# Fitting a minibinder to prefoldin subunit beta

How do you grip a helical surface where greasy side chains lie among amides and acids? Covering the hydrocarbon is favourable, but covering a polar group strips away its water and usually calls for a replacement hydrogen bond. Prefoldin subunit beta poses this problem to our 75-residue minibinder, which offers a long N-terminal loop and two helices.

Target sequence: MKMKIPKKAEPLVRRLQQLQQQLDVLTVQKQTIQIQLADVENALREIELSPESDVYEIIGNIMIKKERARAIDSLTERRKTLKLREEMLEKQIRKITEESKTIQKEILKYAGEESGGKGGKAPGRGDKR

Starting design: GKNPGALNPNAPPLTDEQLESLQERIDSIEEIVRKLEAKEDIDDDILHVIRLLKEIIRSMKGFLRRAKIQKRLAQ

Predicted starting complex, target first:
Amino acid sequence: MKMKIPKKAEPLVRRLQQLQQQLDVLTVQKQTIQIQLADVENALREIELSPESDVYEIIGNIMIKKERARAIDSLTERRKTLKLREEMLEKQIRKITEESKTIQKEILKYAGEESGGKGGKAPGRGDKR
Amino acid sequence: GKNPGALNPNAPPLTDEQLESLQERIDSIEEIVRKLEAKEDIDDDILHVIRLLKEIIRSMKGFLRRAKIQKRLAQ
């Protein structure tokens, strides 16, 4: 994919900032998914370890009794969905990371290019008189 | 969630691999600043870029610090 590269470095740095902020948001979103996965996995483990206990689901602020087989199926499906979301976040993080690396290389080109300000001023100090 | 840049204290802390990745991101941008500061002929545009890059680094270090604190508290 071809990107137009701006002549000045400031737009590149502003885009780099946006990418870092996106990476932080995605990291927090992944952490949230990991909390939900841990909860689901703990619930499945507890259901298996407590075959005589009734199972209840909290929906909002209401607790509803649930058939054990239905609870297991629901939690298993939720686990699968959460793992897919985690994979999608990881892909997105990788994509943004690669774009960030590309922007950093472009900023470095401005640092490595010949300075336009050096050569243009020395002869002019002679004066206009 | 909805709170950008805020880590959830009840979540599992970031892994050592994730923390190392965050540090590598910071190091990469710090290297750019070092190269820009090493130039003999720095004009106002480059000074402005350096200032902006340092602001980015400061924000990233803040996030990394909070993530490290969360990991210590979880131990």

All structures here are computed, and every effect on binding is a model's judgement of a predicted interface rather than a measurement.

Each variant is compared with the parent sequence, the best design so far. Mutations arrive together, so we can seldom hold one responsible. Residues belong to the binder unless marked as the target's.

## 1. G1A, L7Y, I29S, L36F

Problem: Do these mutations favour or disfavour binding?

Solution: They are predicted to disfavour it. Ile29, in helix 1, rests against target Leu16 and Gln20; serine trades that packing for a hydrogen bond to target Gln104. The binder shifts, and Arg25 loses its salt bridge to target Asp24. Phe36 still meets target Ala111, and positions 1 and 7 make no lasting contact. The lost hydrophobic cover is a plausible cost.

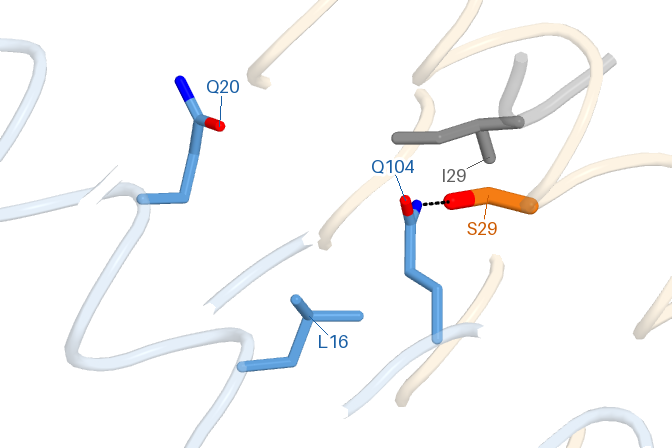
I29S beside target Leu16, Gln20 and Gln104, with the old side chain gray, the new one orange and target residues blue. These views use one predicted model apiece and draw its polar contacts as dashes; the text follows the consensus of the predictions, so the two can differ.

## 2. P4M, A11Y, M60Q, F63V

Problem: Tighter or looser binding after these mutations?

Solution: Neither, really, by prediction, and the parent sequence stays. In helix 2, Gln60 replaces methionine's packing against target Gln20 with a hydrogen bond to target Asp24, which Val63 only grazes where phenylalanine lay against it. In the loop, Met4 is free and Tyr11 reaches target Val28. The binder moves, and gains and losses may cancel.

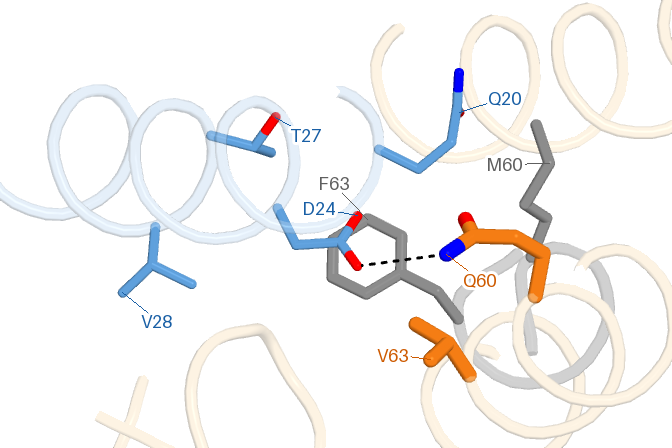
M60Q and F63V with target Gln20, Asp24, Thr27 and Val28.

## 3. P12L, R25F, H48P, L52H

Problem: Does this set damage binding?

Solution: It does; predicted binding suffers badly, and no reliable complex emerges. In the parent sequence, Pro12 meets target Ile35, Leu52 covers target Glu10 and Val13, and Arg25 bonds to target Gln20 and Asp24. Phenylalanine cannot make those bonds, and Pro48 may distort helix 2, but without new contacts to inspect these remain suspicions.

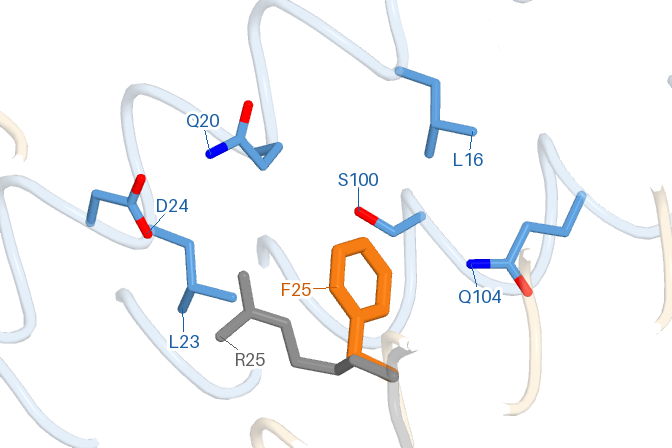
R25F with target Gln20, Leu23, Asp24 and their neighbours.

## 4. N3S, D45P, M60I, F63P

Problem: What do these mutations do to affinity?

Solution: They lower predicted affinity sharply. Ile60 hardly reaches target Gln20, Pro63 gives up target Asp24, and Leu52 loses target Glu10. Positions 3 and 45 make no steady contact before or after. Proline lacks the amide hydrogen that helices rely on, so two in helix 2 may unsettle it.

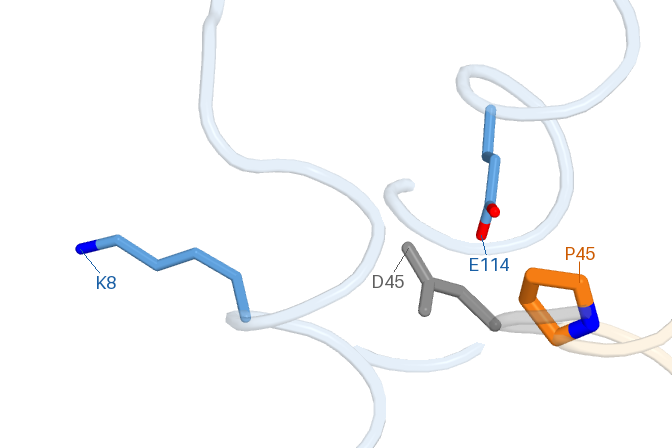
D45P with target Lys8 and Glu114.

## 5. A6E, R25E, D45E, L53I

Problem: Would this variant lose its grip on the target?

Solution: No, its modelled grip is about the same, and we keep the parent sequence. Glu25 gives up arginine's bonds to target Gln20 and Asp24. Meanwhile the binder repositions, Glu45 meets target Lys8, Glu6 brushes target Val28, and Ile53 retains target Val13. The salt bridge is evidently dispensable in this combination, perhaps because other contacts compensate.

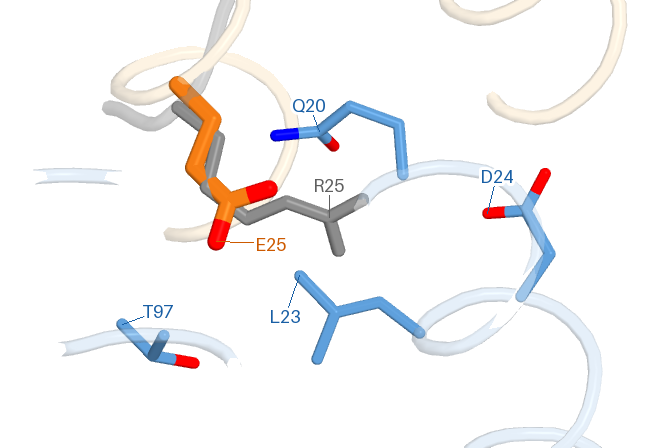
R25E with target Gln20, Leu23, Asp24 and Thr97.

## 6. L14G, S28F, L36T, D41S

Problem: Do these mutations make the association less stable?

Solution: Yes, far less stable in the prediction, which finds no dependable placement. In the parent sequence, Leu14 lies against target Thr27, Ser28 hydrogen-bonds to target Gln104, Leu36 meets target Ala111, and Asp41 is free. Removing two leucines and a hydroxyl could weaken three separate footholds.

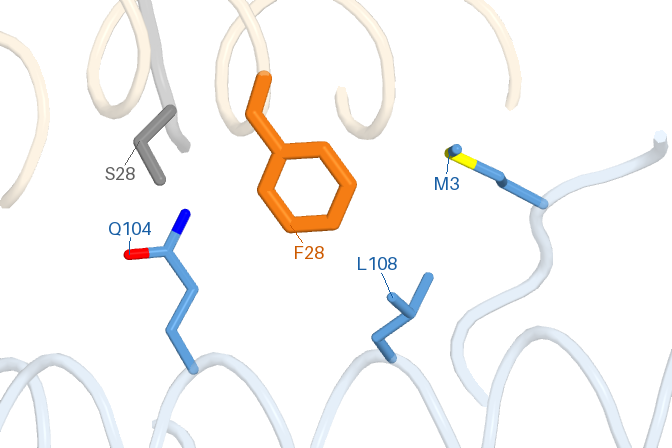
S28F with target Met3, Gln104 and Leu108.

## 7. P12A, L14H, K39L, V49S

Problem: Is binding favoured or disfavoured here?

Solution: It is predicted to be strongly disfavoured, and the binder's position becomes uncertain. Loop residues Pro12 and Leu14 normally cover target Ile35 and Thr27; alanine is smaller and histidine more polar. Leu39 cannot repeat lysine's hydrogen bond to the backbone of target Ala111, and Ser49 replaces a valine at the interface's edge. Any of these might contribute.

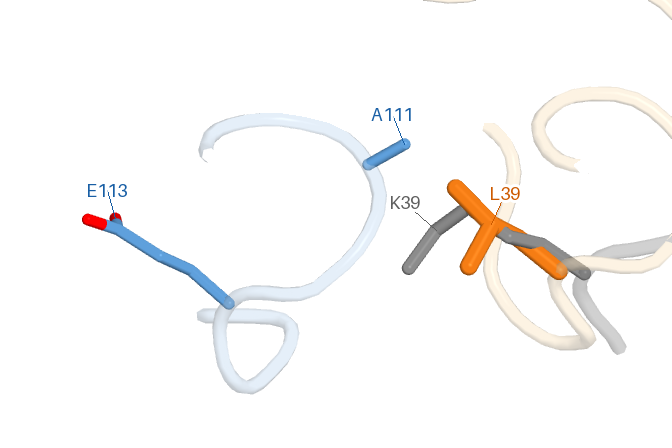
K39L laid onto the parent sequence's pose, with target Ala111 and Glu113.

## 8. P13Y, R25Y, I29G, Q70H

Problem: Tighter or looser after these changes?

Solution: Much looser, by prediction. The binder shifts, and Tyr25 leaves target Asp24 for target Leu16, Ser100 and Gln104. Tyr13 gains target Thr27 and Lys30, while His70 skims target Gln31. But Gly29 cannot cover target Leu16 as isoleucine does, Pro12 loses target Ile35, and Ser28 loses its hydrogen bond. New contacts need not mean a better fit.

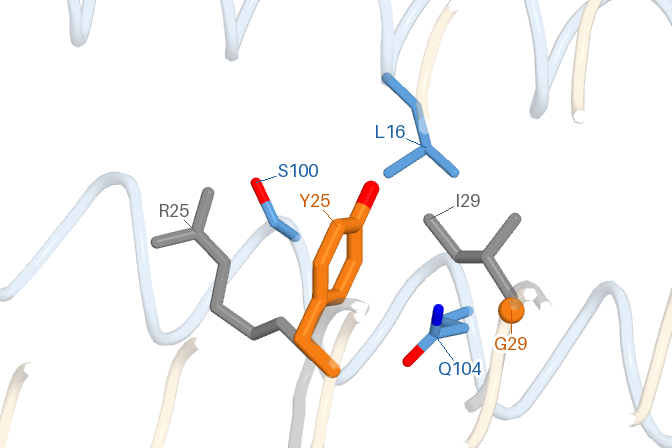
R25Y and I29G with target Leu16, Ser100 and Gln104, the old binder laid onto the new pose.

## 9. G5K, L14I, D41N, M60Y

Problem: Do these mutations harm binding?

Solution: They do; predicted binding suffers. Tyr60 keeps methionine's contact with target Gln20 and adds hydrogen bonds to that residue's backbone and to target Asp24. Yet the binder moves: Ile14 misses target Thr27, Ile29 leaves target Leu16 and Gln20, and Phe63 leaves target Asp24. Positions 5 and 41 stay free. The new bonds apparently cannot repay the lost packing.

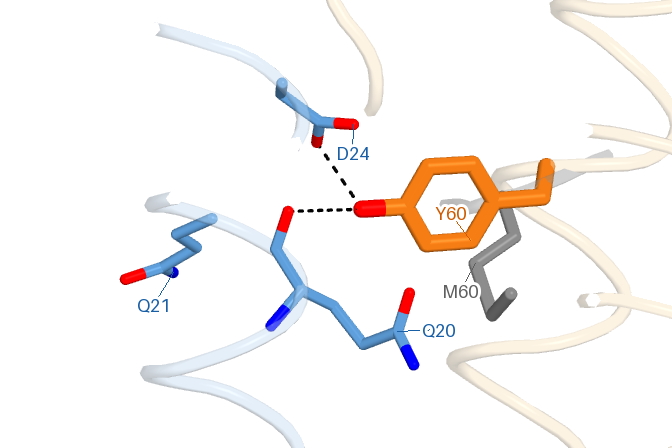
M60Y with target Gln20, Gln21 and Asp24.

## 10. A6S, I29K, K35P, F63V

Problem: What happens to affinity with this set?

Solution: Predicted affinity falls steeply. Lys29 still reaches target Leu16 and hydrogen-bonds to target Gln20. However, Pro35 meets target Ala111 instead of target Leu108, which Ile32 also loses. Val63 leaves target Asp24, and Ser6 is free. Since F63V is tolerated in variant 2, the likelier costs are a proline in helix 1 or a charge beside the target's leucine.

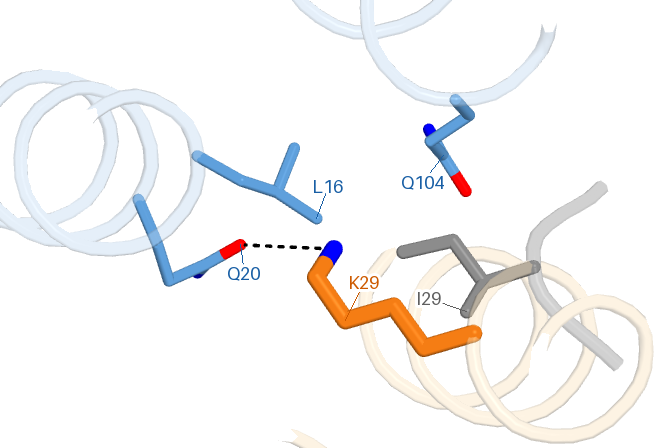
I29K with target Leu16, Gln20 and Gln104.

## 11. L7R, R25K, L36V, F63L

Problem: Would these mutations loosen the binder's grip?

Solution: Yes, greatly, in a prediction that settles on no trustworthy arrangement. Lys25 keeps the charge facing target Asp24 but lacks arginine's broad hydrogen-bonding head. Val36 and Leu63 shrink side chains that meet target Ala111 and Asp24, while Leu7 has no steady contact to lose. The old contacts do not readily explain so large a fall.

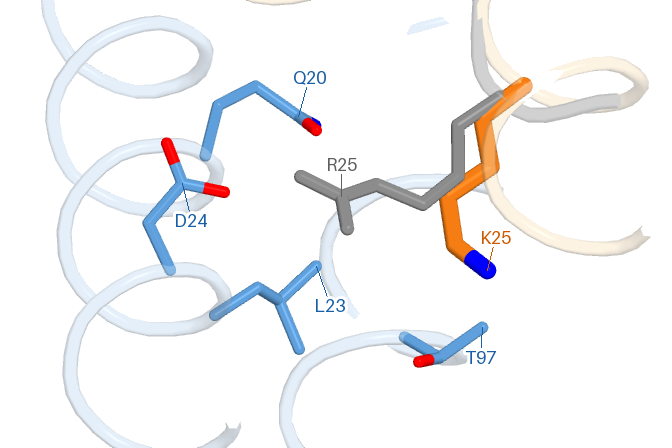
R25K laid onto the parent sequence's pose, with target Gln20, Leu23, Asp24 and Thr97.

## 12. P12Y, R25L, L53Q, F63Y

Problem: Does the association become less stable?

Solution: Yes, it is computed to be far less stable, with no credible binding mode. Leu25 offers only hydrocarbon where arginine bonds to target Asp24, and Gln53 offers an amide where leucine covers target Val13. Both look mismatched, although the tyrosines also alter residues that meet target Ile35 and Asp24.

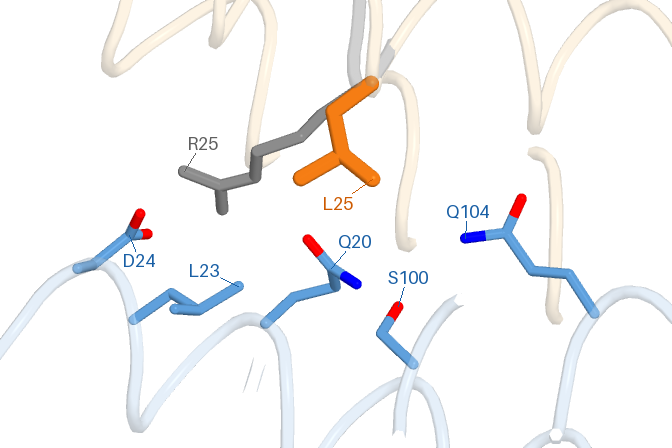
R25L laid onto the parent sequence's pose, with target Gln20, Leu23, Asp24 and their neighbours.

## 13. A6P, L52I, L53Y, M60L

Problem: Does this combination favour binding?

Solution: It is predicted to disfavour it heavily, leaving the placement unresolved. Ala6 is free in the parent sequence, but Leu52 and Leu53 share target Val13, and Met60 lies against target Gln20. The replacements there remain largely hydrophobic, so the trouble may be shape, with new branching and a bulky ring along helix 2.

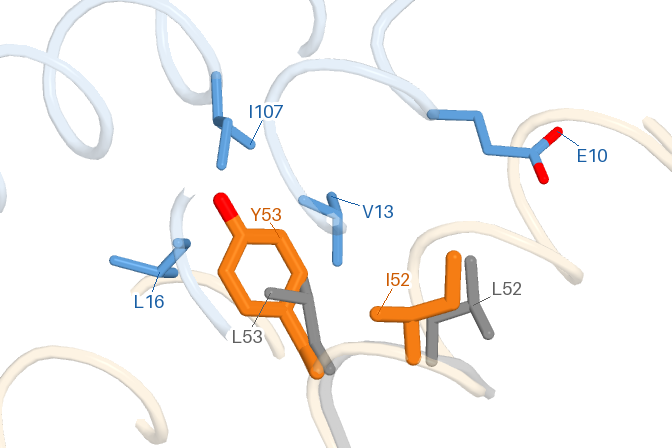
L53Y and L52I laid onto the parent sequence's pose, with target Glu10, Val13, Leu16 and Ile107.

## 14. K2I, D43S, D45E, I56V

Problem: Tighter or looser with these mutations?

Solution: Tighter, by prediction, and this variant becomes the parent sequence. Where Asp45 has no steady partner, the longer Glu45 lies against and hydrogen-bonds to target Tyr110, though it approaches the like-charged target Glu114. Loop residue Ser43 brushes that glutamate, and Ile46 now rests against it. Removing the charge at 43 may ease this approach. Val56 retains target Gln17, and Ile2 stays free.

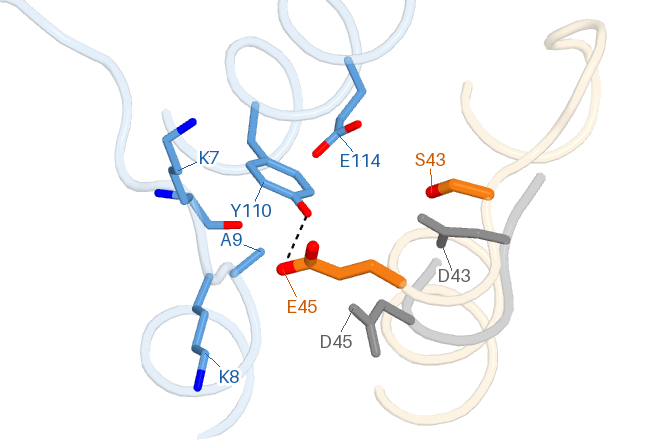
D45E and D43S with target Lys8, Tyr110, Glu114 and their neighbours.

## 15. L14Q, L22M, R25I, E45L

Problem: Do these changes damage binding?

Solution: They do; predicted binding suffers severely, and no convincing complex forms. Ile25 cannot supply arginine's bonds to target Gln20 and Asp24, nor Leu45 glutamate's bond to target Tyr110. Gln14 makes polar a loop residue that covers target Thr27 and Val28, while Leu22 has only a glancing contact to lose. The combined polarity changes are a possible cause.

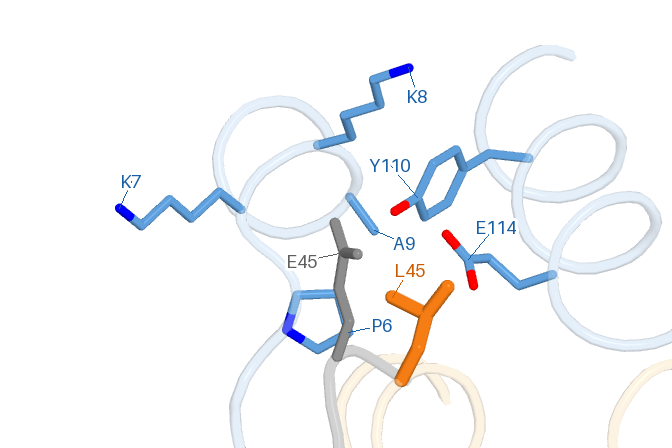
E45L with target Lys8, Tyr110, Glu114 and their neighbours.

## 16. N3R, A11T, I32V, E45D

Problem: What does this set do to affinity?

Solution: It raises predicted affinity, and we carry all four mutations forward. Thr11 settles against target Val28, which alanine only skims. Val32 keeps target Gln104 and Leu108, and Arg3 is free. Asp45 loses target Tyr110 and remains near target Glu114, but Ile46 takes up contact with the tyrosine. Glutamate's hydrogen bond is thus unnecessary here; the added packing may explain the gain.

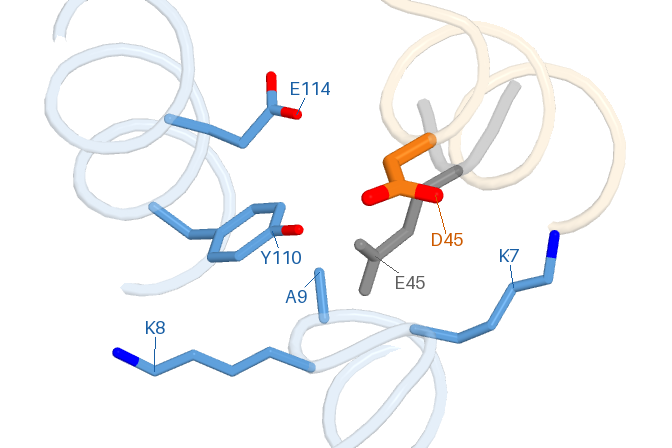
E45D with target Lys8, Tyr110, Glu114 and their neighbours.

## 17. R25S, I29F, K35E, K39L

Problem: Would this variant lose grip?

Solution: Yes, its grip is expected to loosen. Ser25 is too short to keep arginine's bonds to target Gln20 and Asp24. Phe29 retains target Leu16 but trades target Gln20 for target Gln104, and Leu53 loses target Ile107. Glu35 and Leu39 keep target Leu108 and Ala111, with Leu39 adding target Ser115. The thinner contact around target Gln20 may be the cost.

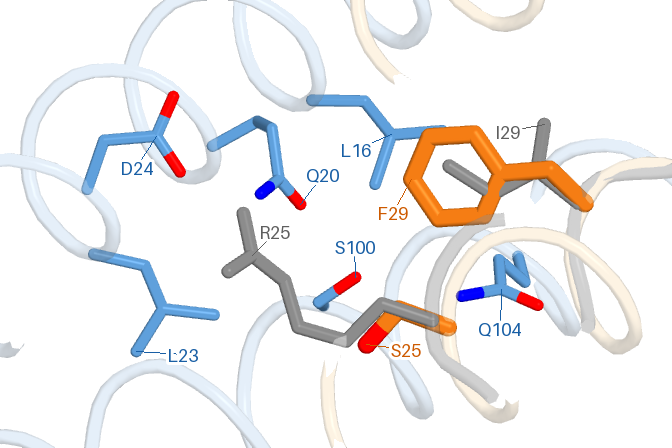
I29F and R25S with target Leu16, Gln20, Asp24, Gln104 and their neighbours.

## What this target asks of a binder

The best design is variant 16, which has a confidently predicted interface and differs from the start by K2I, N3R, A11T, I32V, D43S and I56V.

Final design: GIRPGALNPNTPPLTDEQLESLQERIDSIEEVVRKLEAKEDISDDILHVIRLLKEVIRSMKGFLRRAKIQKRLAQ

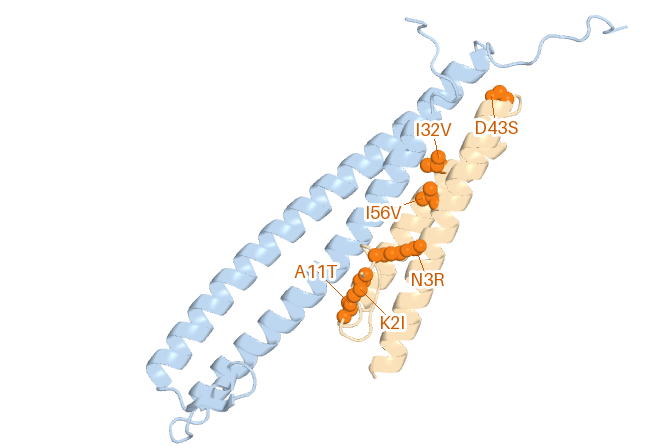
The whole final complex, with the target pale blue, the binder pale orange and side chains that differ from the start as orange spheres.

The predictions favour moderately sized aliphatic side chains along both helices: Ile29 against target Leu16, Val32 and Leu36 against target Leu108, Leu52 and Leu53 over target Val13, and Val56 at target Gln17. Met60 and Phe63 meet target Gln20 and Asp24, though glutamine and valine together are tolerated. In the loop, Thr11, Pro12 and Leu14 supply compact packing along the target from Thr27 to Ile35.

Among polar contacts, the predictions favour Arg25 bonding to target Gln20 and Asp24, with only the glutamate variant holding level, and Ser28 bonding to target Gln104. The best design also pairs a neutral Ser43 with target Glu114 and sets Ile46 against target Tyr110.

They argue against prolines within the helices, hydrophobic residues at 25, replacing Pro12, Leu14 or Ile29, and gaining a hydrogen bond at the expense of broad packing. Each of these preferences is inferred from mutations made in groups.